# Designing a minibinder against ribonuclease P protein

The target is the ribonuclease P protein component from a Chloroflexota bacterium: MKRRYRLRKRRDFERLYREGQAYVHPLVVLRVAPNDVGHPRIGITVSRAVGKAVHRNKVKRRLREIMRLRLNQLAPGYDYWLIARPPSAAVSYWALDDAVTSLLQRAGLLYPTFTHEDGHEQHEARA

The starting design is a 64-residue minibinder: MSLRERFLRAARNGDKFEAYEALDEFVIVSGDRDEILRAARSIPDPELRREFIKVARELLEEHQ

Structure prediction before any mutation:
């Protein structure tokens, strides 16, 4: 994921905690807040309770990939902080992706994508 | 509620999962070693206190 899309500054995480909206899933917490930079910025933390560094790094890489693949679907002008919870280390990539998708949908910050027979989203609005 | 208060409430209630989550966020948001260690040292239960002092030191090293 390109550097411009990464949350890195402590003050940005503090603002997300203080002012942001939180959405909770058993696998992941999402905190979001508007930003002034006009594009998504993503921070990823994996809870120490997940376990050893190798397991935490695997979950972190998966969450980075999930968010990287969705960059063009994320509402611009928001900061996104994902905090992985202990059960996230024991699930498939797709279960983790479903959790993140659910959180983004609940936040109203995920744009739909085009649908094909093999697509990721079945679209019923074509009735 | 501050991350210090969230962490301490979880630890006092024996909710280790929530205490770990709050501590992870506390380290990232604050990064103030003295503030974080003082909070962990104030946990009443000696076993949890020892555990969270150790975890807090490890997290502070990871994020320095």
């Amino acid at each position: 994921m390109k550097r411009r899309y990464r949350l890195r500054k402590r003050r940005d995480f503090e603002r997300l905690y203080r002012e942001g909206q939180a959405y909770v899933h058993p696998l992941v917490v999402l905190r979001v807040a508007p930003n002034d930079v006009g594009h998504p910025r993503i921070g990823i933390t994996v809870s120490r309770a997940v376990g050893k560094a190798v397991h935490r790094n695997k979950v972190k890489r998966r969450l980075r990939e999930i968010m990287r693949l969705r960059l063009n679907q994320l509402a611009p002008g928001y900061d996104y902080w994902l905090i992985a919870r202990p059960p996230s280390a024991a699930v498939s990539y797709w279960a983790l992706d479903d959790a993140v998708t659910s959180l983004l949908q609940r936040a109203g910050l995920l744009y739909p994508t085009f649908t094909h027979e093999d697509g990721h989203e079945q679209h019923e609005a074509r009735a | 509620m501050s991350l210090r208060e969230r962490f301490l409430r979880a630890a006092r209630n024996g909710d280790k999962f929530e205490a770990y989550e709050a501590l992870d966020e506390f380290v990232i948001v604050s990064g103030d070693r003295d503030e974080i260690l003082r909070a962990a040292r104030s946990i009443p239960d000696p076993e949890l206190r020892r555990e969270f002092i150790k975890v807090a030191r490890e997290l502070l090293e990871e994020h320095q």

The site on the target spans strands (V29, R31, T45, V46, W81, I83), helices (R10, F13, E14, Y17, R48, A49, A53, R56, P86) and loops (S47, R85). The binder meets it mainly with helix 2, flanked by helices 1 and 4. All structures and binding outcomes here are computed, not measured.

Each step makes one change to the current lead, initially the starting design, and is compared with it.

## L3Y

What happens when tyrosine replaces leucine in the binder's helix 1?

Result: Predicted binding is weaker. L3 rests against target Y17, but the tyrosine variant cannot be placed reliably. The larger ring may fit poorly here.

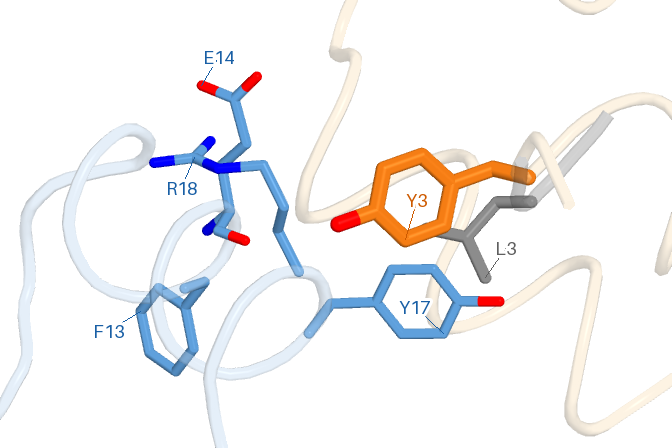
L3Y laid onto the earlier pose near target F13, E14, Y17 and R18, with the old side chain gray, the new one orange and target residues blue. Here and below, any dashes link polar atoms that lie close in one sampled model; a bond that most other predictions lack is treated as absent in the text.

## D24T

How does threonine compare with aspartate in helix 2?

Result: Predicted binding is stronger, and D24T enters the current lead. T24 keeps aspartate's contact with target S47 and its hydrogen bond to the R48 backbone. The hydrogen bond to S47 goes, as does binder E25's salt bridge with target R31. A compact, neutral side chain may be easier to bury here.

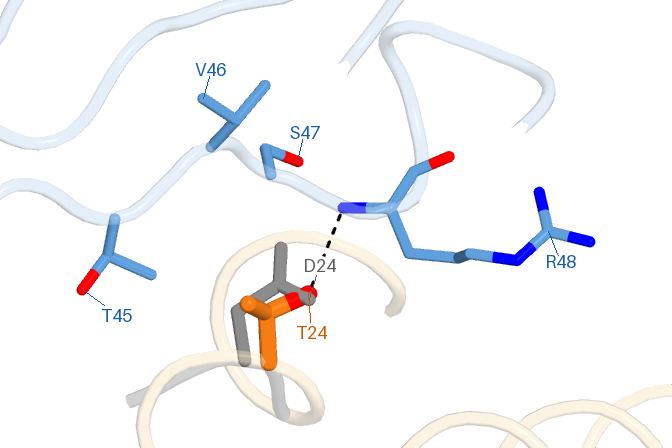
D24T beside target T45, V46, S47 and R48.

## G31Q

What if the loop glycine after helix 2 becomes glutamine?

Result: The change weakens predicted binding. G31 only grazes target R10, and the variant's placement is uncertain. The loop may need glycine's backbone freedom.

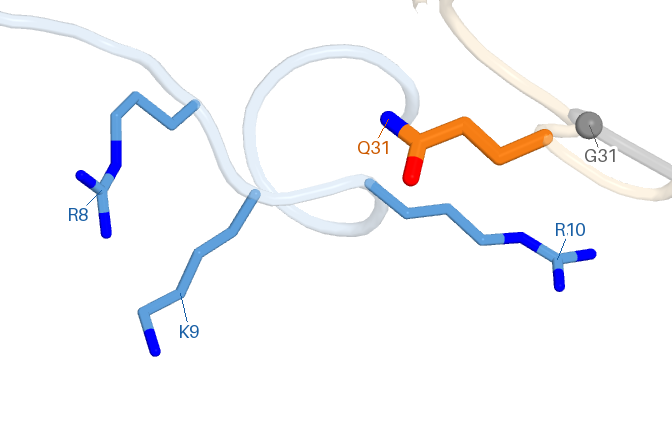
G31Q near target R8, K9 and R10.

## R6M

What does methionine do in place of arginine in helix 1?

Result: Predicted binding is much weaker, with no dependable model of the complex. Binder R6 sits near target R31, so removing it should ease repulsion between like charges. That contact does not explain the loss.

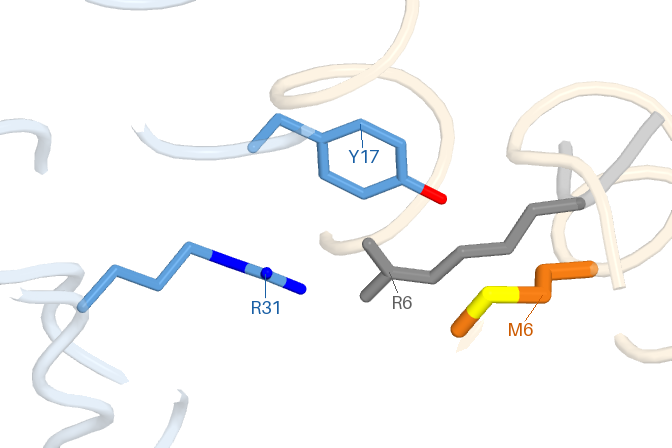
R6M with target Y17 and R31.

## E58N

Suppose glutamate in helix 4 becomes asparagine: what follows?

Result: Much weaker binding is predicted. E58 forms a salt bridge with target R48, which the shorter, neutral asparagine cannot make. The variant's position on the target is unresolved.

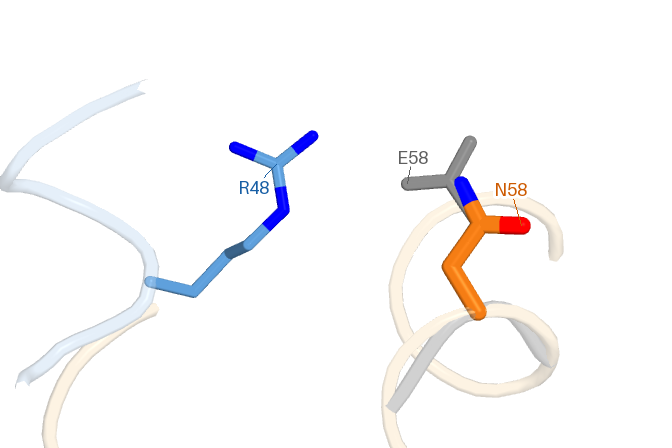
E58N laid onto the earlier pose beside target R48.

## E58F

And with phenylalanine at the same position?

Result: Predicted binding is weaker, and the pose is again uncertain. A ring can stack against arginine, but both replacements remove the charge that pairs with target R48, suggesting that this charge matters.

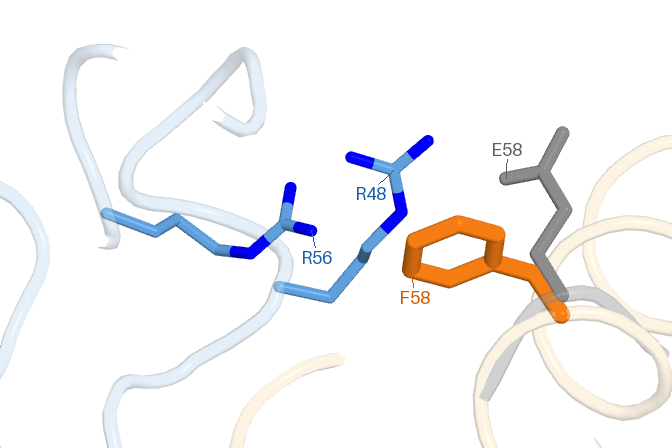
E58F near target R48 and R56.

## T24E

How does glutamate fare at position 24?

Result: Predicted binding becomes much weaker. T24 fits against target S47 and the R48 backbone, whereas the glutamate variant has no reliable placement. Both acids trail threonine, so this spot seems to prefer something short and uncharged.

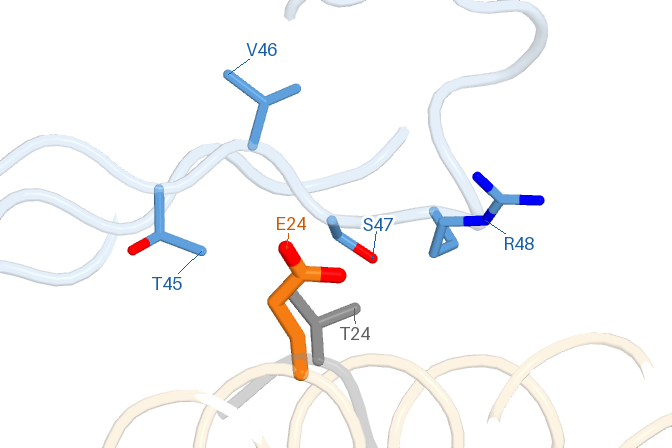
T24E beside target T45, V46, S47 and R48.

## V29G

What comes of swapping valine for glycine late in helix 2?

Result: The variant's predicted binding is much weaker. Binder V29 nestles among target F13, E14 and W81. Glycine removes that nonpolar bulk and may loosen the helix, though the new pose is too uncertain to tell.

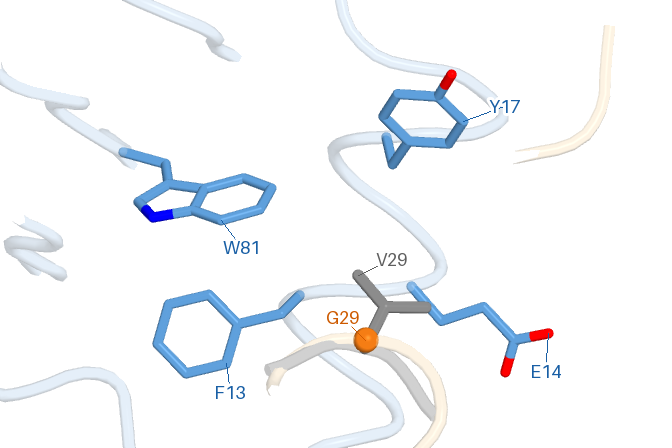
V29G laid onto the earlier pose near target F13, E14, Y17 and W81.

## E25M

What about methionine for glutamate in helix 2?

Result: Predicted binding is much stronger, and the current lead becomes D24T+E25M. E25, already without its salt bridge, lies against target W81. M25 keeps that contact and also reaches Y17 and I83. A flexible, nonpolar chain probably suits this hydrophobic patch better than a charge does.

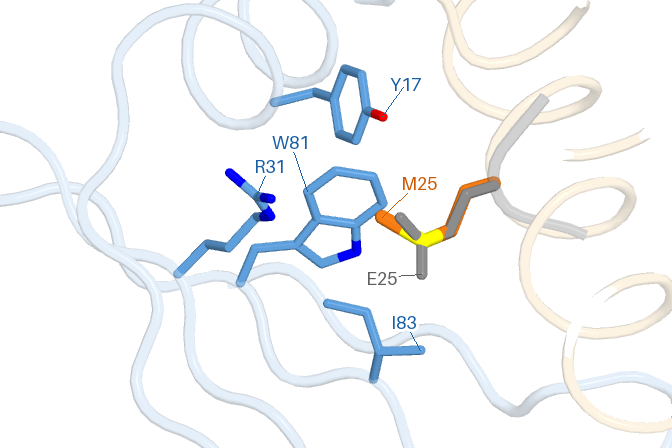
E25M among target Y17, R31, W81 and I83.

## S30T

Does an extra methyl group at the end of helix 2 matter?

Result: It makes predicted binding weaker. Serine and threonine both just brush target R10, so the contacts offer no explanation.

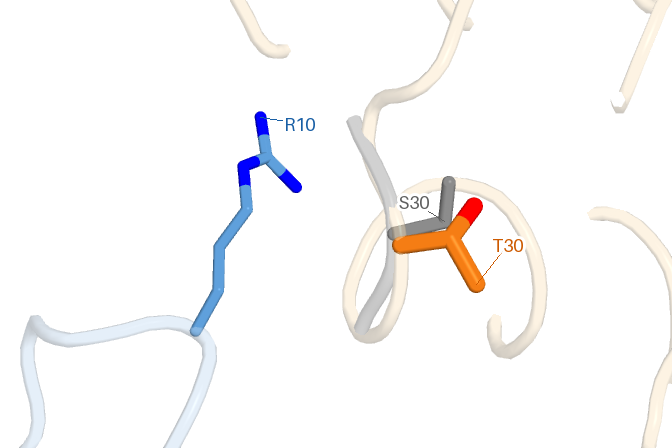
S30T near target R10.

## M25V

How does valine compare with methionine at position 25?

Result: Weaker binding is predicted. V25 still touches target Y17 and W81 but falls short of I83, and binder M1 loses its backbone hydrogen bond to Y17. Reach appears to count alongside nonpolar character.

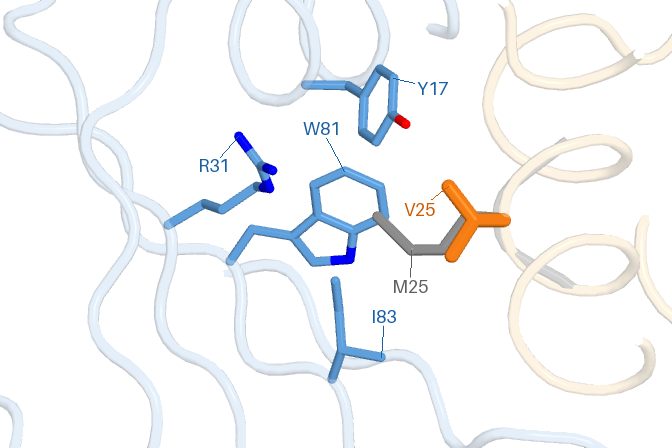
M25V among target Y17, R31, W81 and I83.

## V29I

What happens when the binder's valine 29 grows to isoleucine?

Result: Predicted binding is much weaker. I29 keeps target F13, E14 and W81 and adds Y17, which also gains a hydrogen bond from binder R6. However, M1 loses its bond to Y17 and M25 loses target I83. The extra bulk may displace neighbours, and with glycine also weaker in prediction, valine seems the closest fit.

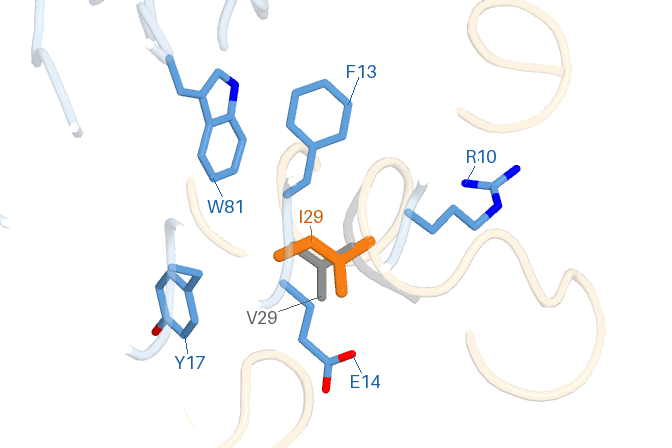
V29I among target R10, F13, E14, Y17 and W81.

## E62A

What is the effect of alanine in place of glutamate 62, in helix 4?

Result: This gives much weaker predicted binding. E62 makes a salt bridge with target R56, while A62 has no lasting contact with the target. The lost charge pair is the likely cause.

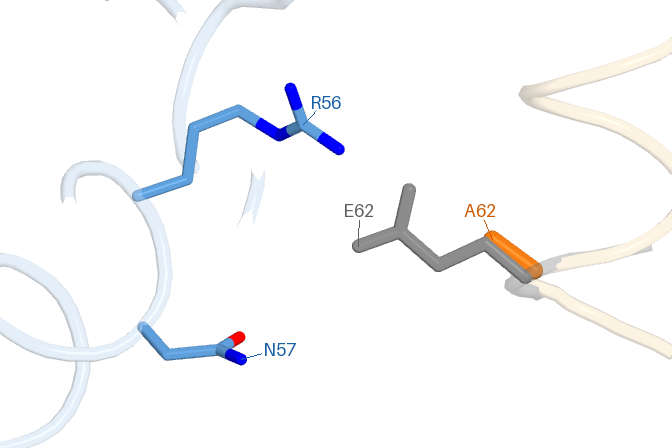
E62A near target R56 and N57.

## I28L

Are isoleucine and leucine interchangeable in helix 2?

Result: Predicted binding is much weaker with leucine. L28 retains target F13 and W81, adds T45 and makes a backbone hydrogen bond to R10, while binder E62 gains a salt bridge with R48. Meanwhile, binder T24 loses its packing against S47 and R6 moves away from target R31. The binder may sit differently, but these contacts do not clearly explain the drop.

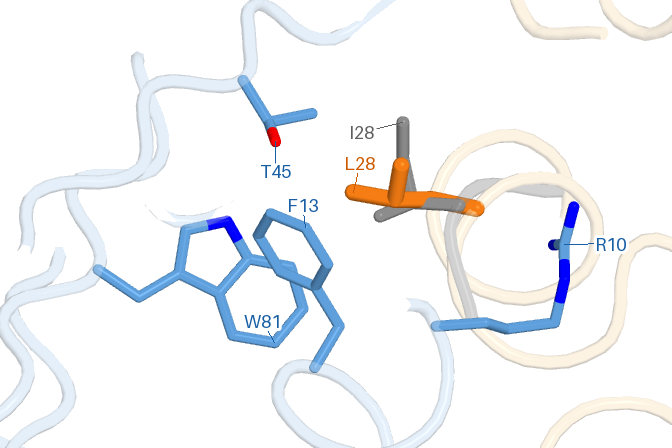
I28L among target R10, F13, T45 and W81.

## Y20E

What if tyrosine in helix 2 becomes glutamate?

Result: Predicted binding is about the same, and the current lead keeps Y20. Both residues lie against target R48 and A49. E20 adds a salt bridge with R48 and a hydrogen bond to the A49 backbone, which may simply offset losing the ring.

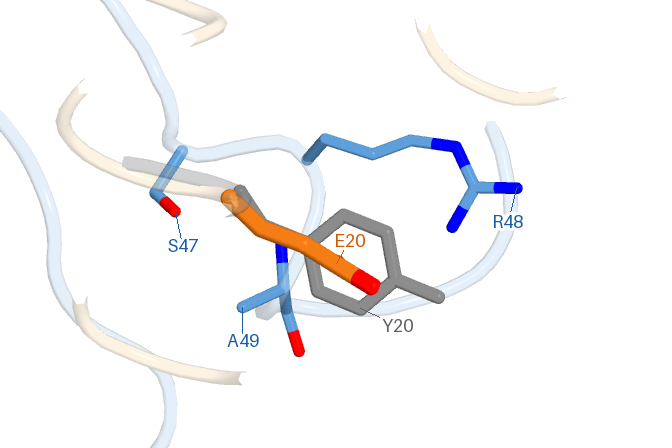
Y20E beside target S47, R48 and A49.

## L3F

How does phenylalanine behave at position 3?

Result: Predicted binding turns much weaker. F3 touches target Y17 as leucine does, but binder M25 loses Y17 and binder V29 loses W81. Both aromatic replacements trail leucine, perhaps because a ring crowds this cluster.

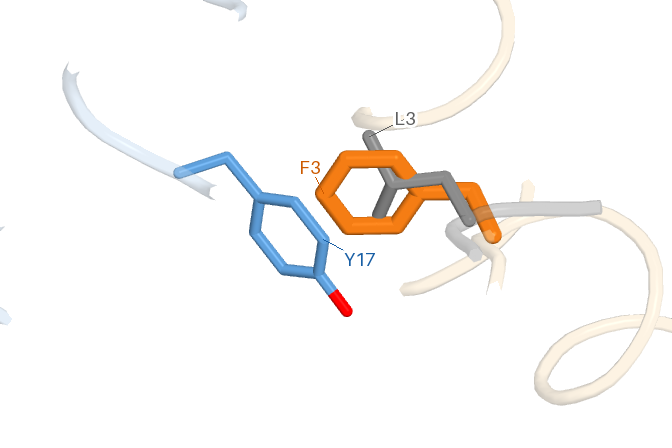
L3F beside target Y17.

## R6N

What does asparagine do at position 6?

Result: Much weaker binding is predicted. N6 has no steady partner on the target, and binder M1 loses its backbone bond to Y17. Both neutral replacements remove the like-charge pairing with target R31 without benefit, so R6 may help hold the binder's own shape.

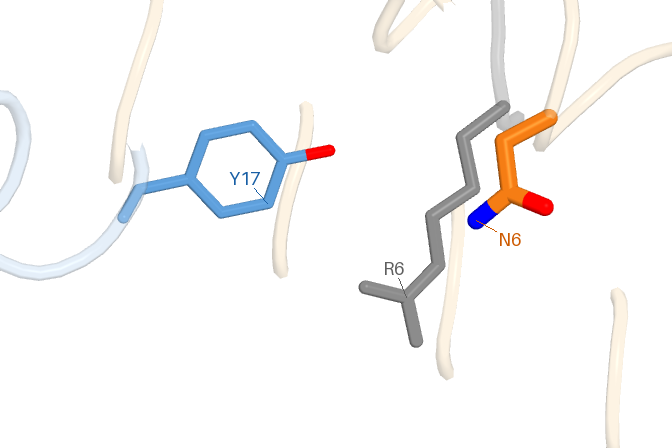
R6N near target Y17.

## L59A

What happens when leucine in helix 4 shrinks to alanine?

Result: Predicted binding is stronger, and L59A joins the current lead. A59 still contacts target R48, and binder E62 gains a salt bridge with it. The smaller side chain may give R48 room, although the same bridge also appears with I28L and is no guarantee by itself.

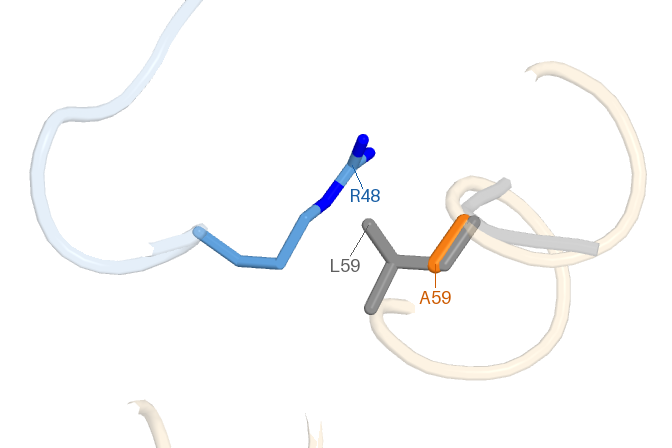
L59A beside target R48.

## Y20L

How does leucine compare with tyrosine at position 20?

Result: Predicted binding is weaker. L20 still meets target R48 and A49, and binder E21 gains contact with S47, but binder V27 and I28 lose their backbone hydrogen bonds to R10. Leucine offers neither tyrosine's ring nor glutamate's charge, which may let helix 2 shift.

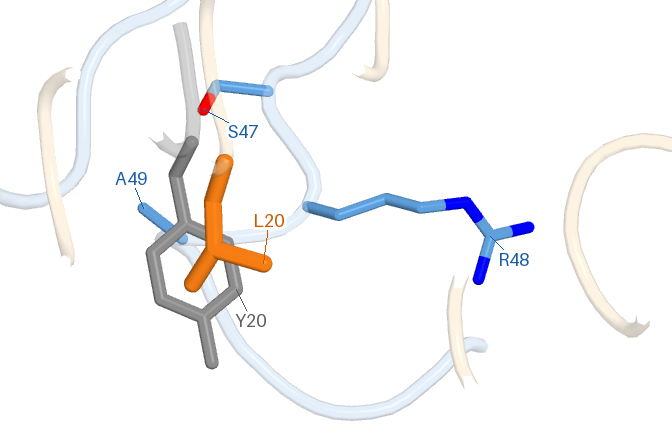
Y20L beside target S47, R48 and A49.

## The final design

The best design is D24T+E25M+L59A, with a confidently modelled interface and much stronger predicted binding than the start: MSLRERFLRAARNGDKFEAYEALTMFVIVSGDRDEILRAARSIPDPELRREFIKVAREALEEHQ

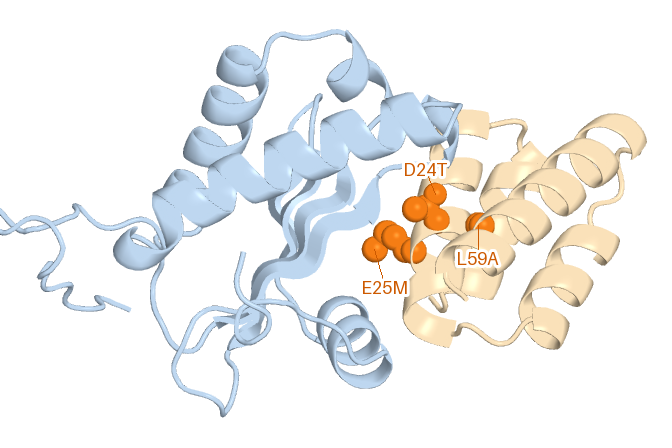
The whole final complex, with the target pale blue, the binder pale orange and side chains that differ from the start as orange spheres.

## What this target wants

The predictions favor closely fitted nonpolar side chains over target F13, Y17, W81 and I83: leucine at binder position 3, methionine at 25, isoleucine at 28 and valine at 29. Beside target S47 and R48, they favor threonine at 24, tyrosine or glutamate at 20, and a small alanine at 59.

Acids suit the surrounding target arginines. Binder E62 pairs with R48 and R56, and E21, though never varied, pairs with R85. E58 is also favored over the neutral replacements tried, although its bridge to R48 is not seen in the final model.

The predictions argue against rings at binder position 3, acids at 24, resizing 29, enlarging S30 or G31, and neutralizing R6 or E62. Added contacts alone are a poor guide, since a change that gains one can cost its neighbours theirs.